# Nanobody mutants against a Desulfovibrionaceae histidine kinase

Target, a histidine kinase sequence that may represent one domain of the protein: MIKRLLKYWRRWRDARRLERQIAPKVFVELSAELKDLARTASKVRHDEPEFQTRVTRIQKEMKQLGELAGKPEFRRLTTAKRLELRKSLLLSKAQLLESMHNAEPPTDTLQ

Starting binder, a 121-residue nanobody: QVQLVESGGGLVQAGGSLRLSCTASGYSIRGMTMAWYRQAPGKERELVAAINSFDAPTYADSVKGRFTISRDNTKNTVSLQMDSLKPEDTAVYYCNADDLLEPDPDESNFWGQGTQVTVSS

Computed backbone of the complex, before any changes:
Amino acid sequence: MIKRLLKYWRRWRDARRLERQIAPKVFVELSAELKDLARTASKVRHDEPEFQTRVTRIQKEMKQLGELAGKPEFRRLTTAKRLELRKSLLLSKAQLLESMHNAEPPTDTLQ
Amino acid sequence: QVQLVESGGGLVQAGGSLRLSCTASGYSIRGMTMAWYRQAPGKERELVAAINSFDAPTYADSVKGRFTISRDNTKNTVSLQMDSLKPEDTAVYYCNADDLLEPDPDESNFWGQGTQVTVSS
């Protein structure tokens, strides 16, 4: 009996932590953050056409995701899909940050 | 109705290379997470590599540094470049597509029929 109560408490605690990680506002905030990061990456690596195509797509799709995440329909996505979406967005954020750490500074800011 | 067709499998010596390709029809892969899974005889199917709709890849630890996943949304194709192949990589490789923004499970997740990869010592 006592071990079952401790198991219920741990499950409730883990469920609360999960709910905070995948609340719709997390996706509104993360999509806005990624959109802004992609805009910055576009300025840092402005002479690369394939990269420009990629970051323009990210900006457009993040605007659309932010709008979707603000709607009730977003809650129809399962917990599993929202977790995978969050992981995907965080991975994309890390990749964009890495792509800017290896780039040369914009010359127009020094000239 | 999404159909995924894998190609590029075959027999190769250990240390060799293969390039798997998966072409989708009936649906654009542009907004989907694409993945390669593999299943060896007597084992469960396991994730090998995935690439999200923004070209960010994920790899199983066992293939990091040896395999490279890429996608070409214009050709509706995802590829897996497999280098430094080992006998342990022998399996049927399956292409998977998942639309993370589609709540209907019957319309969000699709599998190919698989392509055999055999690595001889």
């Amino acid at each position: 009996m006592i071990k079952r109560l401790l198991k219920y408490w741990r499950r409730w605690r883990d469920a609360r932590r999960l709910e905070r990680q995948i609340a719709p506002k997390v996706f509104v905030e993360l999509s806005a953050e990624l959109k802004d990061l992609a805009r910055t990456a576009s300025k840092v690596r402005h002479d690369e056409p394939e990269f420009q195509t990629r970051v323009t797509r990210i900006q457009k799709e993040m605007k659309q995701l932010g709008e979707l995440a603000g709607k009730p329909e977003f809650r129809r996505l399962t917990t599993a899909k929202r977790l995978e979406l969050r992981k995907s967005l965080l991975l994309s954020k890390a990749q964009l940050l890495e792509s800017m750490h290896n780039a040369e500074p914009p010359t127009d800011t020094l000239q | 109705q999404v159909q995924l067709v894998e190609s590029g499998g075959g027999l190769v010596q250990a240390g060799g290379s293969l390039r798997l390709s998966c072409t989708a029809s009936g649906y654009s892969i542009r907004g989907m997470t694409m993945a390669w899974y593999r299943q060896a005889p007597g084992k469960e199917r396991e994730l090998v590599a995935a690439i999200n709709s923004f070209d960010a890849p994920t790899y199983a630890d066992s293939v990091k540094g040896r395999f490279t996943i890429s996608r070409d949304n214009t050709k509706n194709t995802v590829s897996l470049q497999m280098d430094s192949l080992k006998p342990e990589d022998t399996a049927v490789y399956y292409c998977n597509a998942d639309d993370l923004l589609e709540p209907d499970p019957d319309e969000s997740n699709f599998w190919g029929q698989g392509t055999q990869v055999t690595v001889s010592s």

Numbering runs sequentially along each chain and follows no antibody scheme. All structures and binding changes here come from computation, and none is measured in the lab.

The site is mostly helical. The binder's CDR2 lies against target residues R57, I58, E61, M62, S88, L91, S92 and Q95. Its CDR3 meets target L68, R76, L77, K81, E84 and L85. Each mutant is built on and compared with the reference, the best design so far, which at first is the starting binder.

## 1. L100N

Binder L100, in CDR3, rests against target E84 and L85. L100N is expected to lower affinity for the target. The mutant has no reliable pose, so its contacts are unknown. A small polar amide is probably a poor substitute for leucine beside the hydrophobic L85.

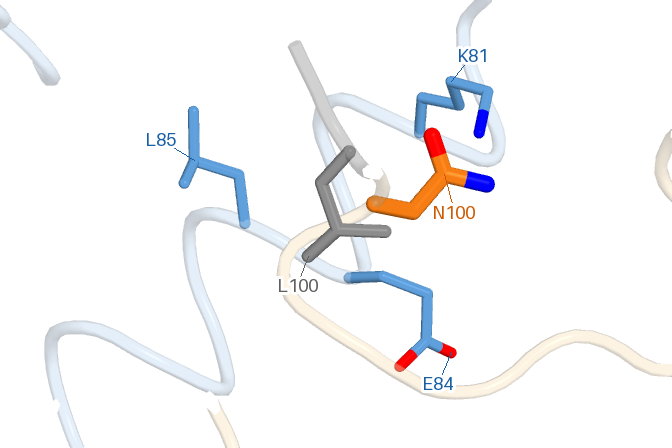
L100N overlaid on the reference pose near target K81, E84 and L85, with the old side chain gray, the new one orange and target residues blue, as in all close-ups. Dashes in these pictures mark polar contacts in a single prediction; a bond that most other predictions lack is treated as absent in the text.

## 2. N52G

Binder N52, in CDR2, hydrogen-bonds to the backbone of target S88 and to the S88 and S92 side chains. The complex bearing N52G is predicted to be looser than the reference complex. Its geometry is uncertain, but glycine has no side chain to make these bonds, which may be what holds CDR2 against the helix.

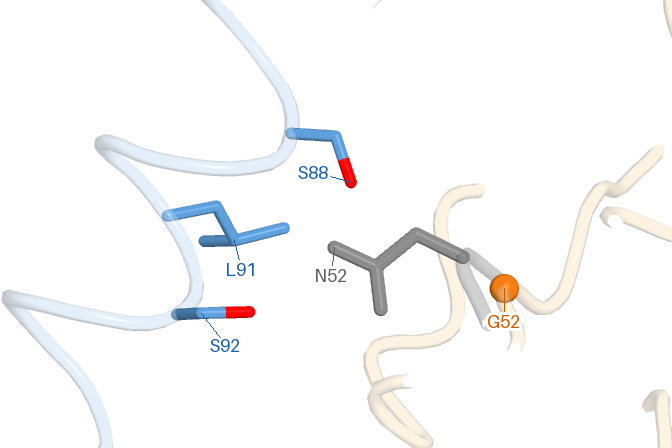
N52G with target S88, L91 and S92.

## 3. L101P

Binder L101, in CDR3, makes hydrophobic contact with target L68 and L85. Computationally, the binder carrying L101P binds less favorably than the reference. No dependable pose emerges. Proline has less reach than leucine and restricts the backbone, so it may both miss the target leucines and bend the loop.

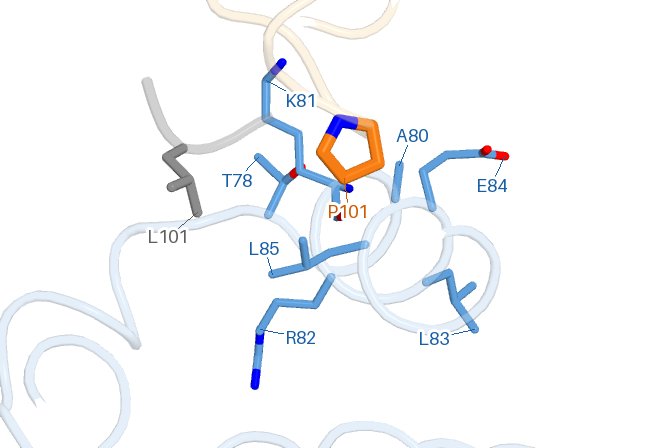
L101P overlaid on the reference pose, with target residues including K81, E84 and L85.

## 4. E102Q

Binder E102, in CDR3, only grazes target L77 and K81. Against the target, the E102Q mutant is predicted to perform worse than the reference. Its placement is unresolved, and such faint original contacts explain little. Glutamine keeps the length but drops the charge, which may matter near the basic K81.

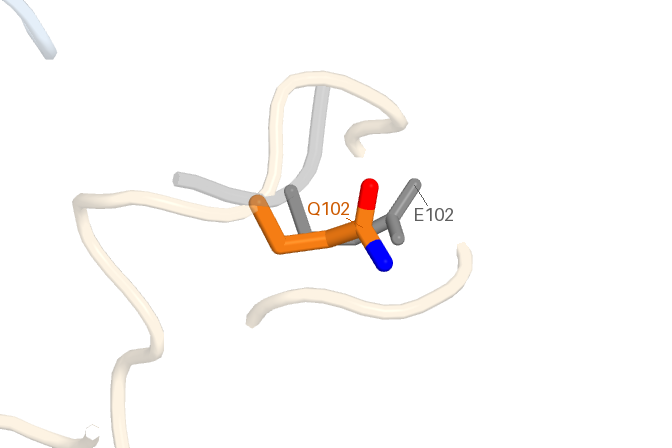
E102Q overlaid on the reference pose, with no target residue close enough to draw.

## 5. S108I

Binder S108, in CDR3, hydrogen-bonds to target K81. In the model, S108I appears detrimental to binding, and the complex is poorly defined. Isoleucine removes the hydroxyl and puts a branched hydrocarbon in its place, probably an unsuitable partner for a charged amine.

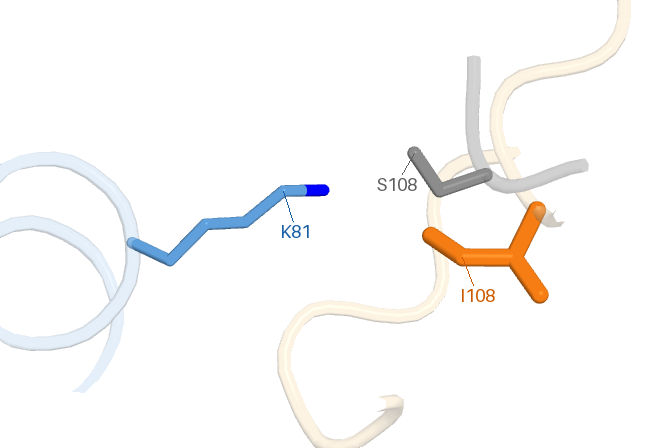
S108I with target K81.

## 6. A56G

Binder A56, in CDR2, sits against target L91. My read on the prediction for A56G is a probable loss in affinity. The model cannot place this mutant with confidence. Removing the methyl group likely costs a small hydrophobic contact, and glycine may also make the loop more mobile.

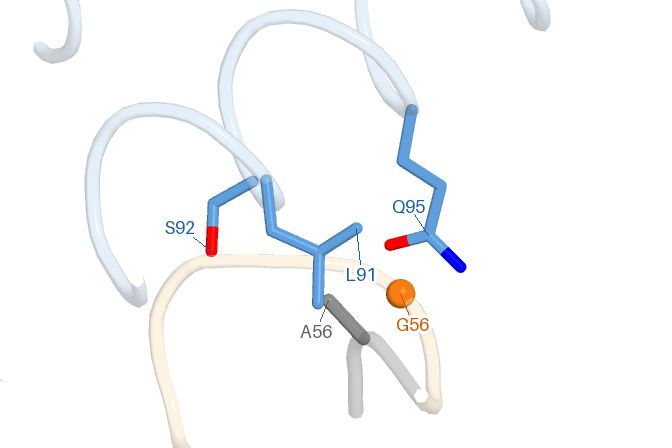
A56G overlaid on the reference pose near target L91, S92 and Q95.

## 7. F54K

Binder F54, in CDR2, lies against target I58, E61, M62 and S92. F54K is expected to weaken binding, and it yields no trustworthy pose. Lysine could in principle pair with E61, but its positive charge may be unwelcome next to the hydrophobic I58 and M62 and close to target R57.

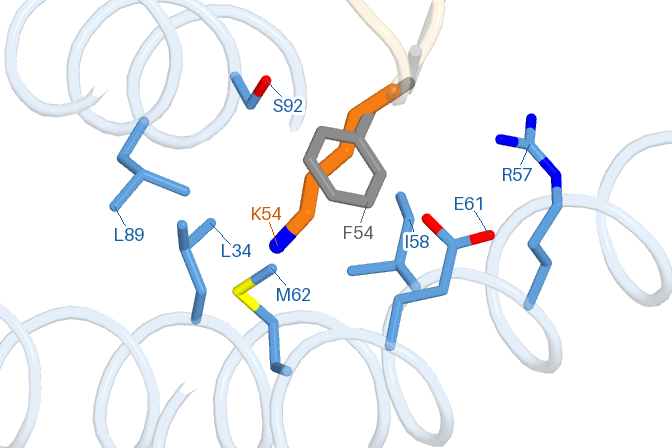
F54K overlaid on the reference pose, with target residues including R57, I58, E61 and M62.

## 8. E102L

Binder E102, at the margin of target L77 and K81, now becomes leucine. The modelled E102L complex is likely looser than the reference complex, with no settled arrangement. Any hydrophobic contact with L77 seems not to make up for the glutamate. As with E102Q, the lost charge is a possible cause.

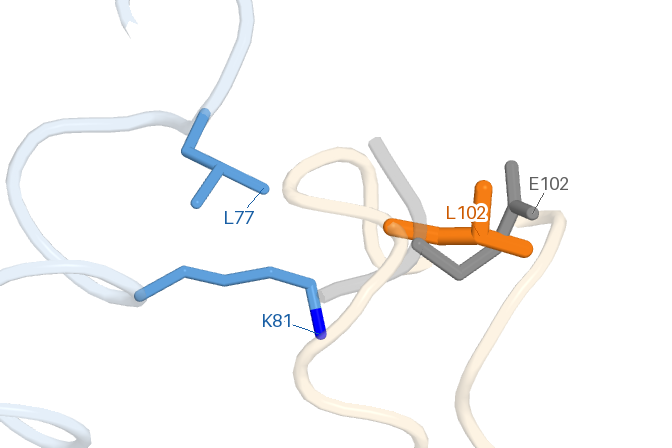
E102L overlaid on the reference pose near target L77 and K81.

## 9. R30A

Binder R30, in CDR1, brushes target E61. Computationally, the binder carrying R30A binds more favorably than the reference. A30 has no persistent contact with the target, so new contacts do not explain the gain. Perhaps a long, positive side chain is a liability near this arginine-rich helix. R30A is carried forward in the new reference.

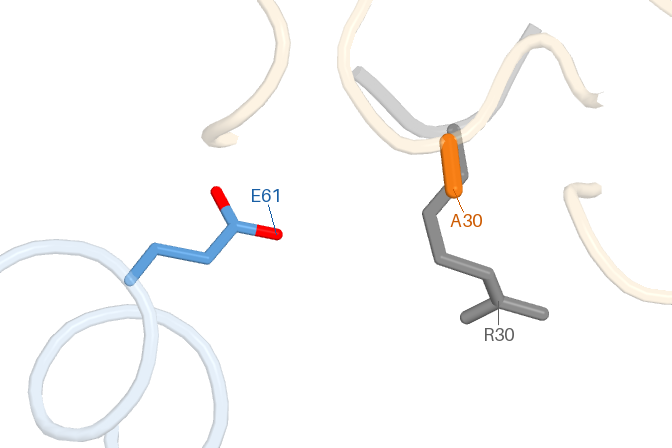
R30A with target E61.

## 10. L101W

Binder L101, which contacts target L68 and L85, is enlarged to tryptophan. The L101W mutant is predicted to perform far worse than the reference, and its pose is unreliable. Tryptophan is hydrophobic too, so the likely problem is fit: its wide, rigid ring may crowd a space that suits leucine.

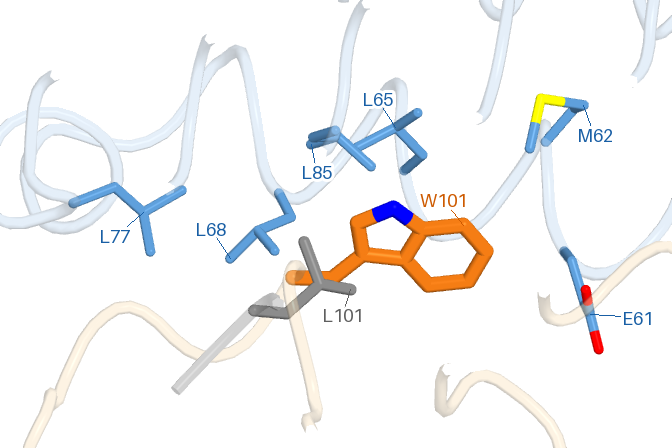
L101W with target residues including L65, L68, L77 and L85.

## 11. L101R

The same binder leucine, against target L68 and L85, is changed to arginine. L101R appears harmful to predicted binding. No clear pose is available to inspect. Burying a charged group among leucines is costly, and the basic residues on this part of the target may add repulsion.

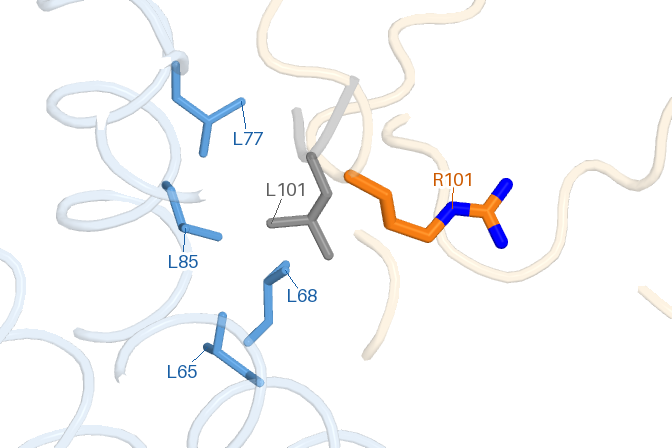
L101R overlaid on the reference pose near target L65, L68, L77 and L85.

## 12. D98T

Binder D98, in CDR3, forms a salt bridge with target K81. My read on the computed result for D98T is probably no real difference in affinity. T98 makes no lasting target contact. The backbone hydrogen bond from binder D99 to K81 also disappears, while one from the backbone of binder E102 appears. K81 seems able to change partners within the loop, which may offset the lost salt bridge. The reference keeps D98.

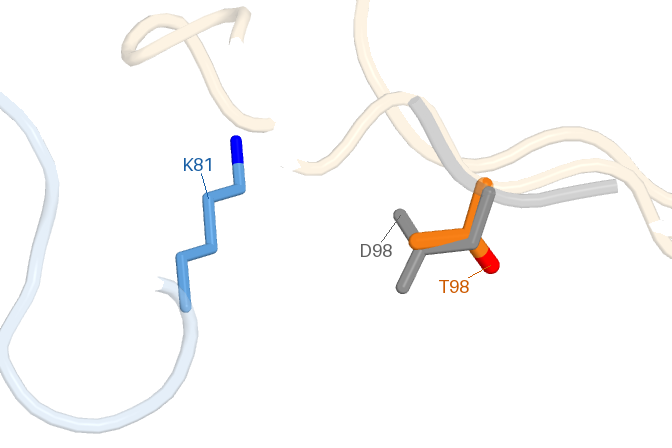
D98T with target K81.

## 13. E102D

Binder E102, in light contact with target L77 and K81, is shortened to aspartate. E102D is expected to reduce affinity, and the binding mode is uncertain. The charge is retained, so charge alone cannot account for the preference for glutamate over glutamine, leucine and aspartate. The position may need both charge and reach, though the contacts do not show why.

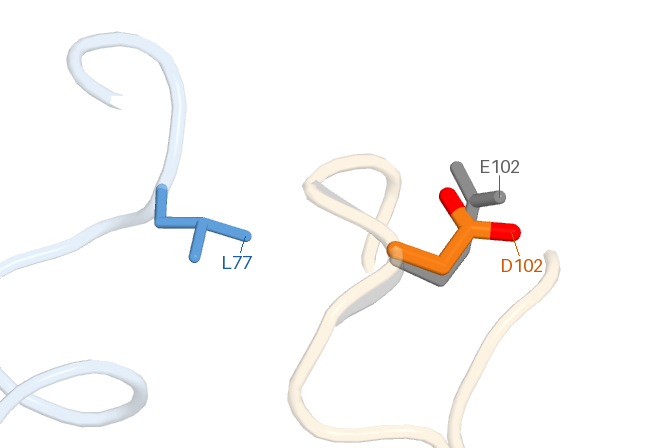
E102D with target L77.

## 14. D99Y

Binder D99, in CDR3, hydrogen-bonds to target K81 through its backbone. The D99Y complex is predicted to be much looser than the reference complex and has no credible pose. Tyrosine has the same backbone atoms, so the contact itself does not explain the loss. The aspartate side chain may help shape CDR3.

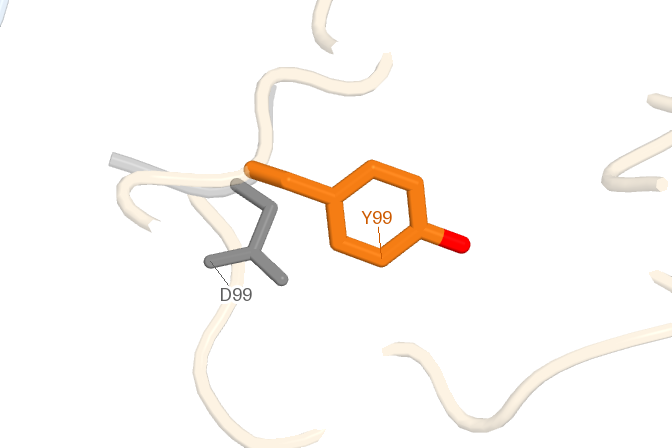
D99Y overlaid on the reference pose, with no target residue within drawing range.

## 15. L100Y

Binder L100, against target E84 and L85, is replaced with tyrosine. Computationally, the binder carrying L100Y binds far less favorably than the reference, and its position is left in doubt. The ring may be too bulky here. Together with L100N, this suggests a need for a nonpolar side chain of moderate size.

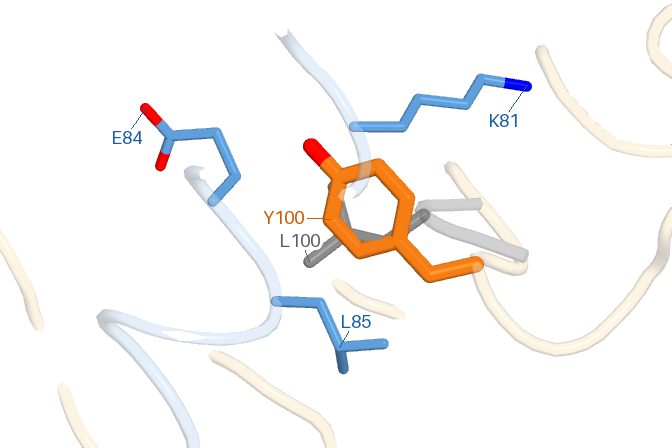
L100Y with target K81, E84 and L85.

## 16. P57Y

Binder P57, in CDR2, makes only glancing contact with target L91 and Q95. The P57Y mutant is predicted to perform better than the reference. Y57 forms a backbone hydrogen bond to target Q95 and leans on Q111 at the target's C-terminus. Replacing proline frees a backbone NH and the ring extends the contact surface, and either could explain the gain. P57Y joins R30A in the reference.

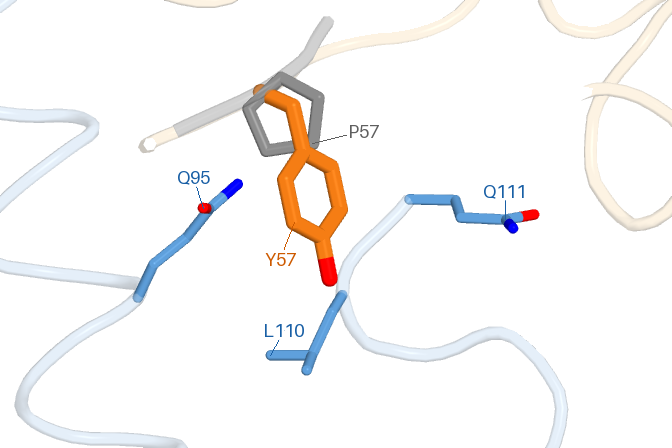
P57Y with target Q95, L110 and Q111.

## 17. D99N

Binder D99, whose backbone bonds to target K81, is changed to its amide counterpart. In the model, D99N appears strongly detrimental to binding, and no firm pose results. Asparagine is nearly the size of aspartate, so bulk cannot explain both this and D99Y. The carboxylate itself probably matters, either for organizing the loop or for attracting a basic surface.

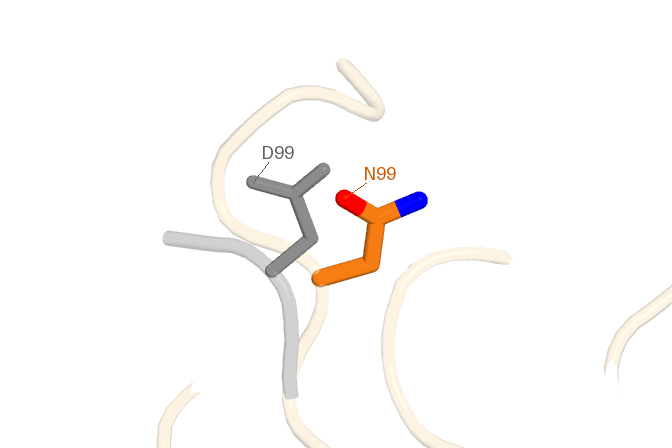
D99N overlaid on the reference pose, with no target residue near enough to show.

## 18. F54Q

In the current reference, binder F54 contacts target I58, E61 and M62. My read on the prediction for F54Q is a probable large gain in affinity. Q54 keeps contact with I58 and M62, lies against S92, and hydrogen-bonds to E61 and S92. Its backbone bonds to target R54, and neighboring binder S53 gains a hydrogen bond to E61.

This patch mixes hydrophobic and polar groups. Glutamine likely serves both, satisfying polar partners that phenylalanine cannot while avoiding the charge of lysine. F54Q is carried forward.

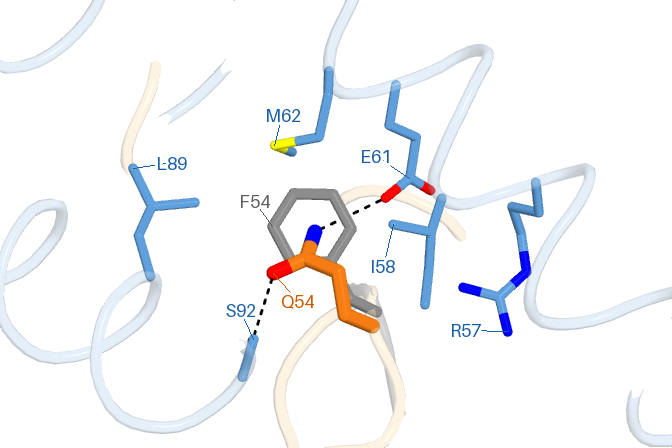
F54Q with target residues including I58, E61, M62 and S92.

## 19. L101D

Binder L101, still against target L68 and L85, becomes aspartate. L101D is expected to lower affinity sharply, and the complex cannot be modelled with confidence. A short, charged side chain probably gives up the hydrophobic contact and is costly to bury. With proline, tryptophan and arginine also disfavored, both the shape and the nonpolar character of leucine seem to count.

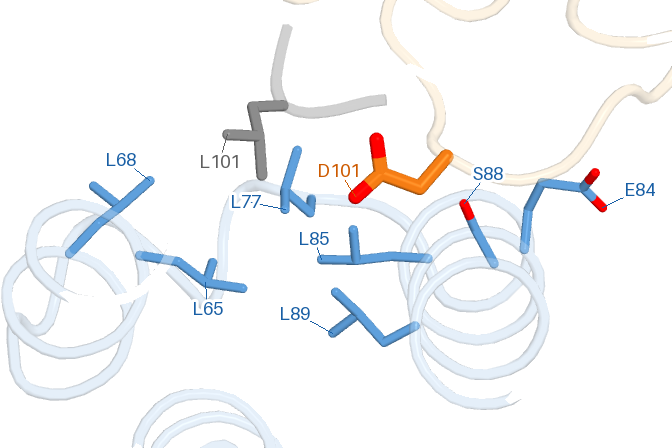
L101D overlaid on the reference pose, with target residues including L65, L68, L85 and L89.

## What the predictions favor

The best design overall carries R30A, F54Q and P57Y: QVQLVESGGGLVQAGGSLRLSCTASGYSIAGMTMAWYRQAPGKERELVAAINSQDAYTYADSVKGRFTISRDNTKNTVSLQMDSLKPEDTAVYYCNADDLLEPDPDESNFWGQGTQVTVSS

It is predicted to bind far better than the starting binder, with a confidently modelled interface. In this complex, binder Y57 keeps its backbone bond to target Q95 and lies against Q95 and L110.

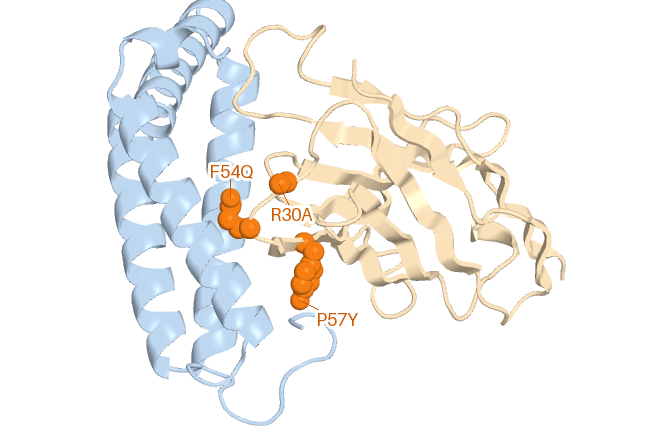
The whole final complex, with the target pale blue, the binder pale orange and the side chains that differ from the start as orange spheres.

In CDR2, the predictions favor neutral hydrogen-bonding side chains facing the target's polar groups: binder N52 for target S88 and S92, and binder Q54 for target E61 and S92. Binder A56 supplies a methyl group against target L91, and tyrosine is preferred to proline at binder position 57. Binder S53 and D55 engage target R57, though neither is tested by mutation. In CDR1, alanine is preferred to arginine at position 30.

In CDR3, the predictions favor the starting residues. Binder L100 and L101 provide medium-sized aliphatic side chains against target L85, with L101 also reaching L68. Around target K81, the binder does best keeping D99, E102 and the S108 hydroxyl, while the D98 salt bridge appears dispensable.

The changes to avoid in the binder are glycine at 52 or 56, lysine at 54, a polar amide or aromatic ring at 100, and charge, proline or a large ring at 101. Even the conservative mutations D99N and E102D are predicted to weaken binding, so a side chain with little direct contact cannot be assumed free to change.